The target was cell division protein ZapA from Ferrimonas: MSPNTIEITLLERVYTVACPPGEEATLQQVAHQLNKRFLELKQRNALLSIDQLAVMASLNLTHELMSLEARTAREAQERTKKIQALENAIEQALCKRELKQPKWVESGSESQ

The starting antibody Fv, numbered sequentially along each chain, was: VH: QVQLQQSDAELVKPGASVKISCKASGYTFTDFEIHWVKQKPEQGLEWIGYIDPEDGSTKYNEKFKGKATLTADKSSSTAYMQLNSLTSEDSAVYFCKMGGLDYWGQGTTLTVSS VL: DIVMTQSQKFMSTSLGNRVSVTCKASQNVYYYLAWFQQKPGQSPKTLIYSADTRLSGVPDRFTGSGSGTDFTLTINNVQSEDLAEYFCQQFHSSPHTFGGGTKLEIK

Computed backbone of the complex, before any changes:
Amino acid sequence: MSPNTIEITLLERVYTVACPPGEEATLQQVAHQLNKRFLELKQRNALLSIDQLAVMASLNLTHELMSLEARTAREAQERTKKIQALENAIEQALCKRELKQPKWVESGSESQ
Amino acid sequence: QVQLQQSDAELVKPGASVKISCKASGYTFTDFEIHWVKQKPEQGLEWIGYIDPEDGSTKYNEKFKGKATLTADKSSSTAYMQLNSLTSEDSAVYFCKMGGLDYWGQGTTLTVSS
Amino acid sequence: DIVMTQSQKFMSTSLGNRVSVTCKASQNVYYYLAWFQQKPGQSPKTLIYSADTRLSGVPDRFTGSGSGTDFTLTINNVQSEDLAEYFCQQFHSSPHTFGGGTKLEIK
């Protein structure tokens, strides 16, 4: 069984990388996105070497990832608050009914 | 400012050889390949090949193997293309080009006379 | 060799119009395609790298799109300085072949 590899090109330099079967198009799309970042940096700083470009792009990507993780965490927290508010509103609506259901064995303990 | 400065136009006889230079400045010469392109009136552009100045490796269009020889000199940041056994079919404008970015030489016109 | 076909050799348009230059590869070249502009008597100038990435200094009215085998250079709001010949080139595999070119005339 031969390992699968493909070639990608970053700033006209060719790299051979491992590629799981069926992921060739996806990996080329990832390489395409990375190449856009390299081109942007090179056009702003024409004297940068490929090594410097790689470090700068990696730092930028890491910072973007950390920022995205922080934003995602905040958005999850806000959704949780909204869900709790909706649960409270539903509970209040149910309590306005005249007939009492049996104890809220099915859904009565909630809270947080 | 990135610049590729090519040598002057040449008028040569059939059977001769010519060496066209491409001097790079404004960037790290070894970061990008130098590509060579032939342009004849009404026939468009043909890719000749490239040289990687870092290690001297080359890749040629099979059509130009034996016709063109690509070299590079790191110390002078200059790429060269030698064309051998010239015929009228070799009369064209030849460009060097830095790979990956918008930097072309100004072109070198080669005229092969009778 | 991968053949790059620009089916229209000549195009004529008016100022302000939108025009599309097409380029078809005989084999999958993924995103490894560039678009060049060449004005009479000048060296080519790269407009679009890697199918869709506009280089610095290239006006926003130039847009590259496509992948695989079918590529398009779109010029919106055509200006008089856009009078030029436009070429595609694939750099996926050797030899890095060019399209035959499309000459844009502005009337």

All structures and binding outcomes here were computed, not measured.

Step 1 paired heavy-chain G99N with light-chain D52Q. G99 grazed target E12, while D52 hydrogen-bonded to target H32 and formed a salt bridge with K36. These swaps seemed inconsequential for predicted binding. N99 bonded to the target's L11 backbone and heavy-chain E33 gained a salt bridge with R13, but Q52 made no steady contact. Gains and losses may have cancelled.

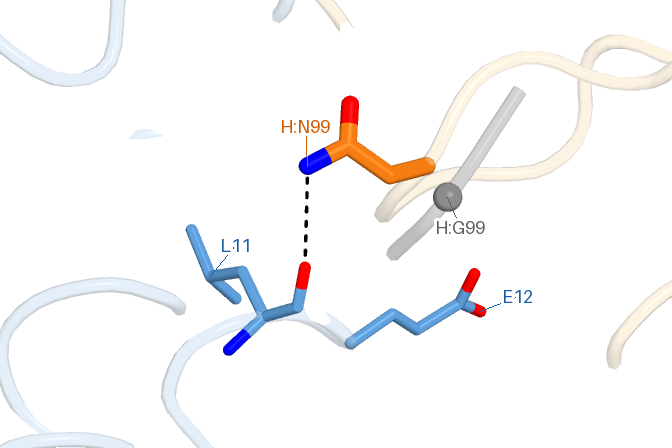
Heavy-chain G99N near target L11 and E12, with the old binder laid onto the new pose (old side chain gray, new orange, target blue). The close-ups each come from a single predicted structure, whose polar contacts are dashed; the text goes by what most predictions agree on, which may be fewer bonds.

Step 2 tried heavy-chain D31N and F32Q in CDR-H1. D31 touched target S49 and bonded through its backbone to R13; F32 lay against K42. Were the binder to take on both, no real change in binding would be expected. N31 bonded to the target's L47 backbone and Q32 made only glancing contacts, suggesting that neither original side chain was essential.

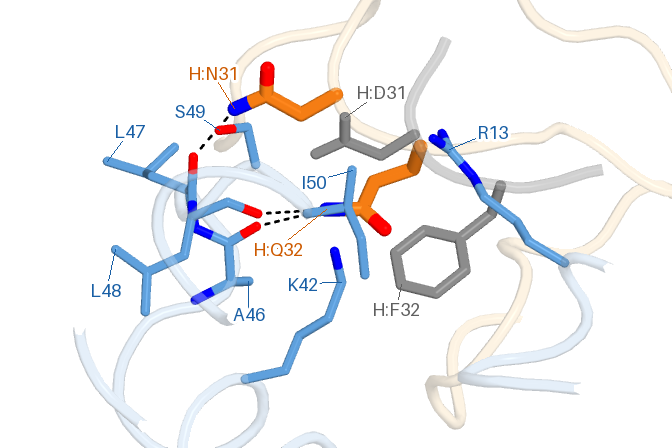
Heavy-chain D31N and F32Q near target R13, K42 and A46 to I50.

Step 3 combined heavy-chain E33N, at an acid close to target E12, with light-chain Y49W, at a framework residue resting on target L39. Predicted binding improved, and the pair entered the baseline. N33 hydrogen-bonded to E12, plausibly replacing repulsion with attraction, while the larger W49 ring covered L11 and N35 as well as L39.

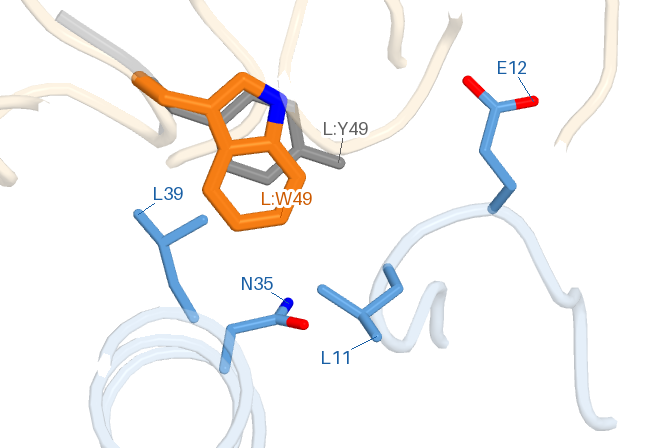
Light-chain Y49W among target L11, E12, N35 and L39.

Step 4 made light-chain Y30W and Y31D in CDR-L1. Both tyrosines lay against Q28 on a target helix, and Y31 also covered Q29 and H32. The variant was dropped, being predicted to bind far worse. Its placement was too uncertain to read contacts from, although a short acid would be a poor substitute for the broad Y31 ring.

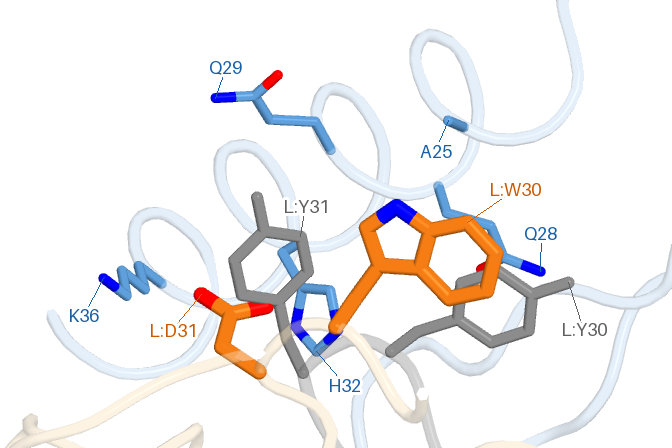
Light-chain Y31D and Y30W beside target A25, Q28, Q29, H32 and K36.

Step 5 joined heavy-chain I34M with light-chain W49Y and H92K. Of the old residues, only W49 steadily touched the target, at L11, N35 and L39. The set appeared to matter little to predicted binding. Y49 kept only L39, and the other two made no lasting contact. This suggested that N33 had supplied much of the gain in step 3.

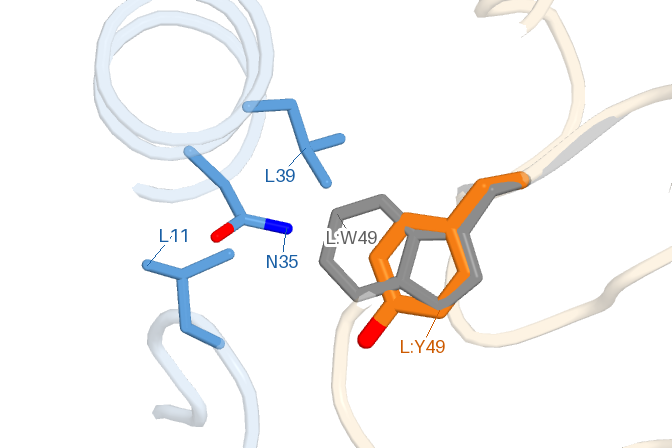
Light-chain W49Y near target L11, N35 and L39.

Step 6 brought heavy-chain Y27K and D31E together with light-chain Y31G. Y27 brushed target A46 and L47, D31 now formed a salt bridge with K42, and Y31 covered Q28, Q29 and H32. Adopting all three would bring a large predicted loss of binding. No reliable pose emerged. As in step 4, the Y31 ring was gone, making its removal a likely cause.

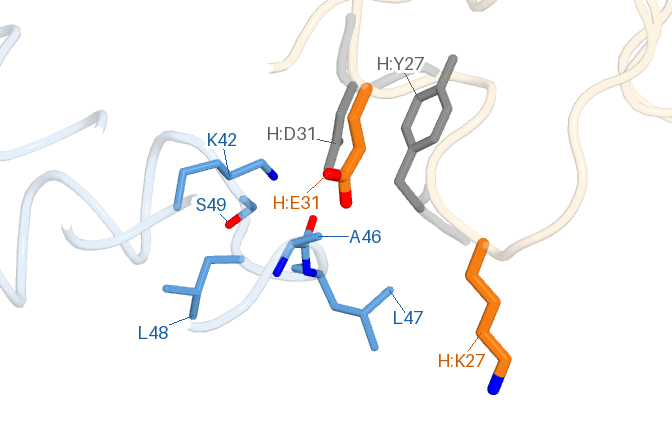
Heavy-chain D31E and Y27K near target K42 and A46 to S49, with the variant laid onto the earlier design's pose.

Step 7 tested heavy-chain D31M, at the partner of target K42, and light-chain S56T, at a residue whose backbone bonded to target Q43. Predicted binding was essentially unaffected. M31 lay against S49, and T56 kept the backbone bond and added another to Q43. The salt bridge was apparently dispensable, or its loss was offset.

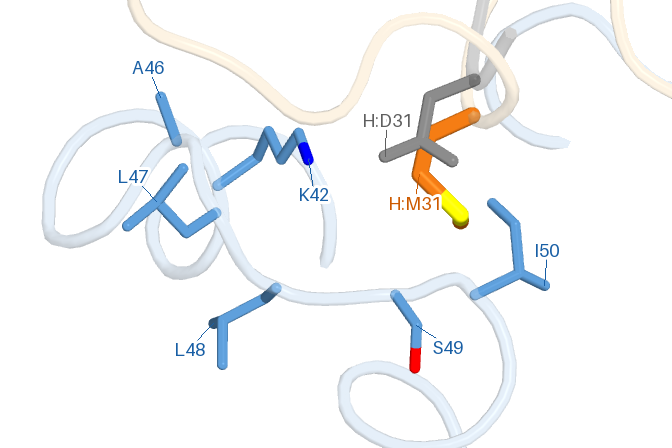
Heavy-chain D31M near target K42 and A46 to I50.

Step 8 paired heavy-chain F32Q with light-chain Y30W. F32 touched target L11, E12 and K42, while Y30 touched only Q28. This variant was a keeper, predicted to bind better, and became the baseline. Q32 only skimmed the target, but W30 spread along the helix over E24, A25 and Q28. That wider coverage probably helped, which pointed further to Y31D as the trouble in step 4.

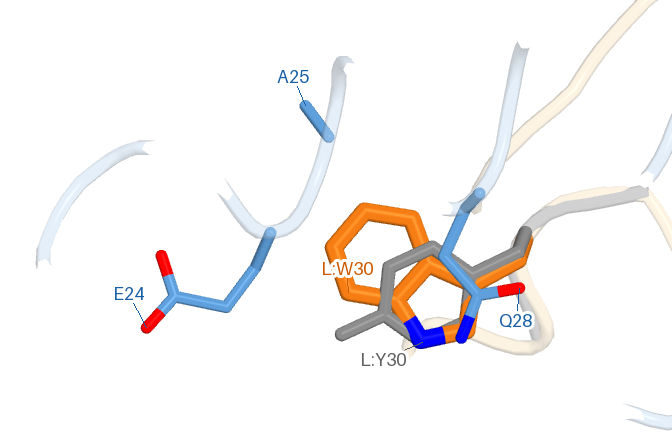
Light-chain Y30W beside target E24, A25 and Q28.

Step 9 made heavy-chain Y27D, D31N and G100V. Y27 grazed target A46 and L47, D31 rested on S49, and G100, in CDR-H3, brushed E12 and L39. The trio seemed favorable to predicted binding and was carried forward. V100 packed against L11 and E12, N31 bonded to the L47 backbone, and heavy-chain Q32 settled against K42; D27 hardly touched the target. Valine may have filled space left by glycine, though no swap was isolated.

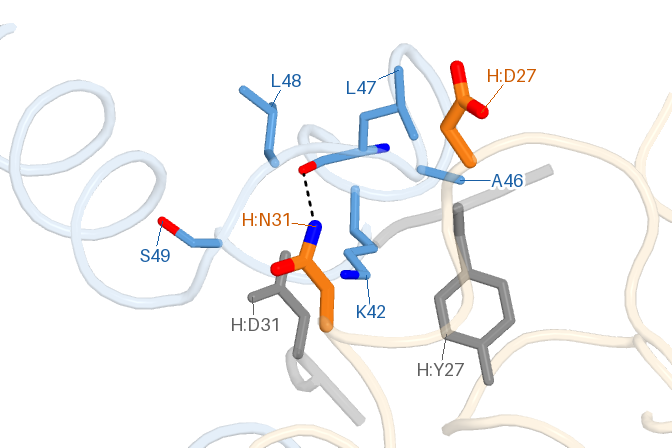
Heavy-chain D31N and Y27D near target K42 and A46 to S49.

Step 10 combined heavy-chain G99P with light-chain Y31D and S56N. G99 skimmed target E12, S56 bonded to Q43, and Y31 now added a hydrogen bond to Q29 to its helix packing. Were the binder to accept these, weaker binding would be expected. P99 touched E12 and N56 held Q43, but D31 retained only H32, and light-chain D52 lost its salt bridge with K36. Reduced helix coverage was the likely cost.

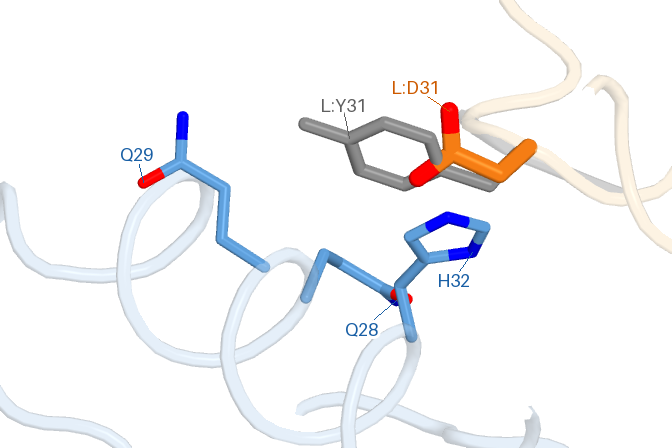
Light-chain Y31D beside target Q28, Q29 and H32.

Step 11 tried heavy-chain N31W and light-chain Y32T. N31 bonded to the target's L47 backbone. Y32 linked a target strand to the helix, packing against and hydrogen-bonding to both T9, at its backbone, and Q28. Predicted binding suffered. W31 kept the L47 bond and added packing, whereas T32 merely touched T9, apparently too short to span the gap.

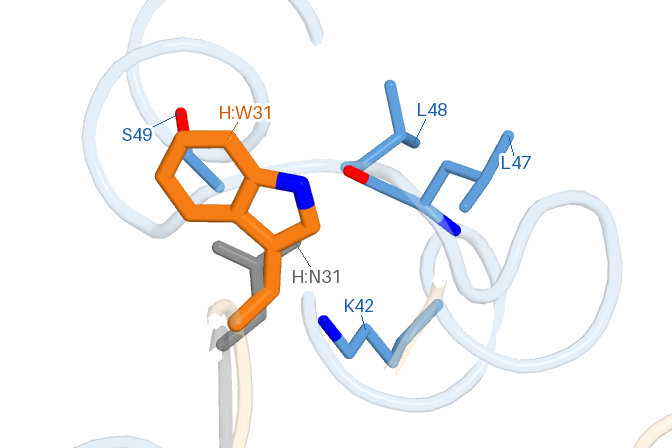
Heavy-chain N31W near target K42, L47, L48 and S49.

Step 12 made light-chain W30Y and W49Y, replacing the rings over target E24, A25 and Q28 and over L11, N35 and L39. The variant was set aside, with weaker predicted binding. Y30 touched only Q28, while Y49 kept L39 and bonded to the L11 backbone. Since W49Y had been tolerated in step 5, the smaller ring at position 30 was the likelier cause.

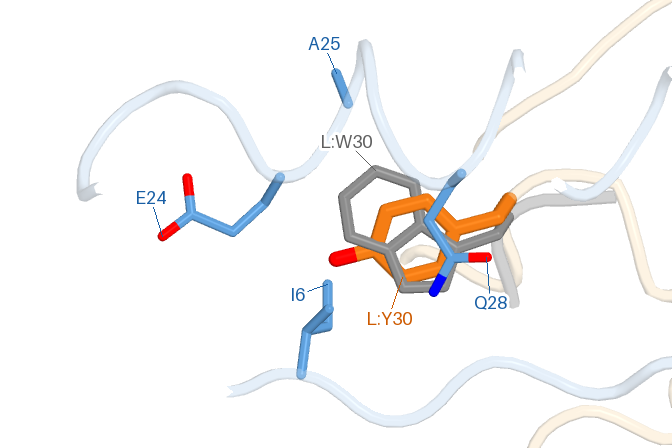
Light-chain W30Y near target I6, E24, A25 and Q28.

Step 13 joined heavy-chain Y103F with light-chain Y31Q and D52L. Y103 rested on target A46, Y31 covered Q28, Q29 and H32, and D52 engaged H32 and K36. The set appeared strongly unfavorable to predicted binding. F103 lost steady contact, Q31 held only H32, and L52 scarcely reached it. Losing D52 had been tolerated in step 1, so the missing Y31 ring probably mattered, perhaps compounded by the other losses.

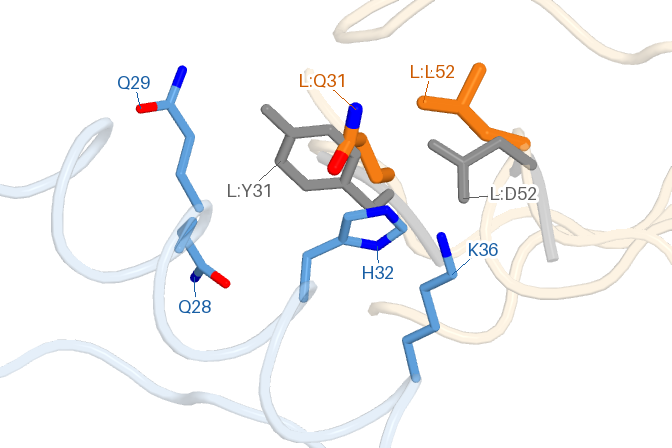
Light-chain Y31Q and D52L beside target Q28, Q29, H32 and K36.

Step 14 tested light-chain Y31N and S50N, at the same helix-covering tyrosine and a serine hydrogen-bonded to target H32. Taking on both would mean a loss of predicted binding. Both asparagines touched H32, and N50 bonded to it through its backbone, but N31 did not reach Q28 or Q29. A small polar group again seemed unable to replace the ring.

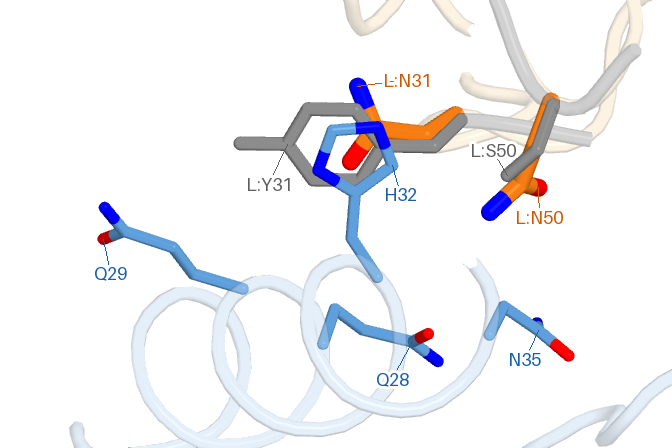
Light-chain Y31N and S50N beside target Q28, Q29, H32 and N35.

Step 15 paired heavy-chain D27F, at a residue grazing target L47, with light-chain Y32L, at the link between target T9 and Q28. Here predicted binding declined. F27 stayed peripheral, while L32 touched T9 but lost Q28 and both hydrogen bonds. Hydrophobic bulk apparently could not replace tyrosine's reach and hydroxyl.

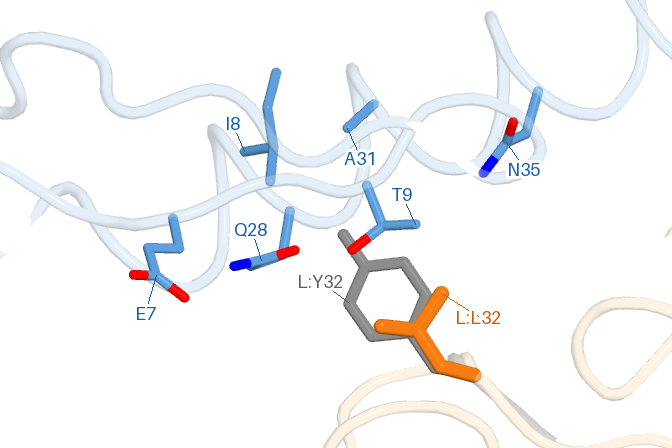
Light-chain Y32L among target E7, I8, T9, Q28, A31 and N35.

Step 16 made light-chain W30Y and Y32D. W30 covered target E24, A25 and Q28, and Y32 held T9 and Q28. The variant was discarded, being predicted to bind far worse. Y30 kept only Q28 and D32 hardly reached T9, so the loop had probably weakened its hold on helix and strand together.

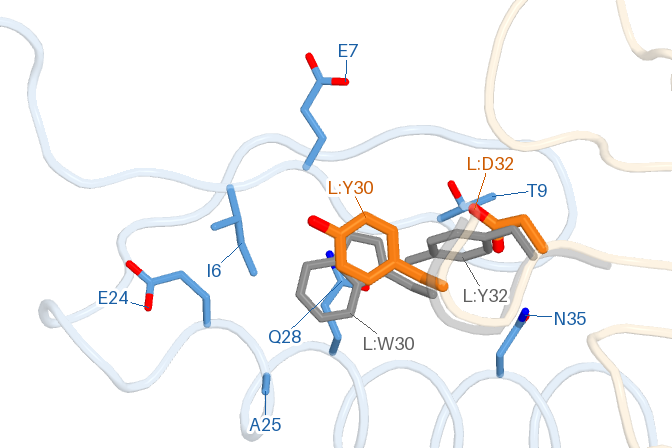
Light-chain Y32D and W30Y near target I6, E7, T9, E24, A25, Q28 and N35.

The best design was the baseline from step 9, carrying heavy-chain Y27D, D31N, F32Q, E33N and G100V with light-chain Y30W and Y49W. It had a confidently modelled interface and was predicted to bind far better than the start: VH: QVQLQQSDAELVKPGASVKISCKASGDTFTNQNIHWVKQKPEQGLEWIGYIDPEDGSTKYNEKFKGKATLTADKSSSTAYMQLNSLTSEDSAVYFCKMGVLDYWGQGTTLTVSS VL: DIVMTQSQKFMSTSLGNRVSVTCKASQNVWYYLAWFQQKPGQSPKTLIWSADTRLSGVPDRFTGSGSGTDFTLTINNVQSEDLAEYFCQQFHSSPHTFGGGTKLEIK

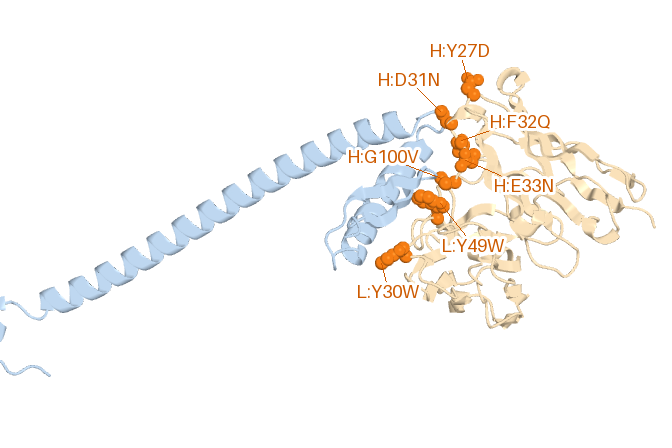
The final complex, with the target pale blue, the binder pale orange and side chains that differ from the start as orange spheres.

Above all, the predictions favored three aromatic light-chain residues: W30 over target E24, A25 and Q28, Y31 over Q28, Q29 and H32, and Y32 linking T9 to Q28. Farther along the helix, the best design offered polar light-chain S50 and D52 to H32 and K36, and an aromatic at light-chain 49, tryptophan or possibly tyrosine, to L39. At the target's L11 and E12 loop, the predictions favored neutral, hydrogen-bonding heavy-chain N33 and compact, hydrophobic V100, although each arrived with other swaps. Heavy-chain position 31 tolerated several kinds of side chain.

The changes to avoid were an acid facing target E12 and, most clearly, smaller nonaromatic residues at light-chain 31 or 32. Every variant that replaced either tyrosine was predicted to bind worse.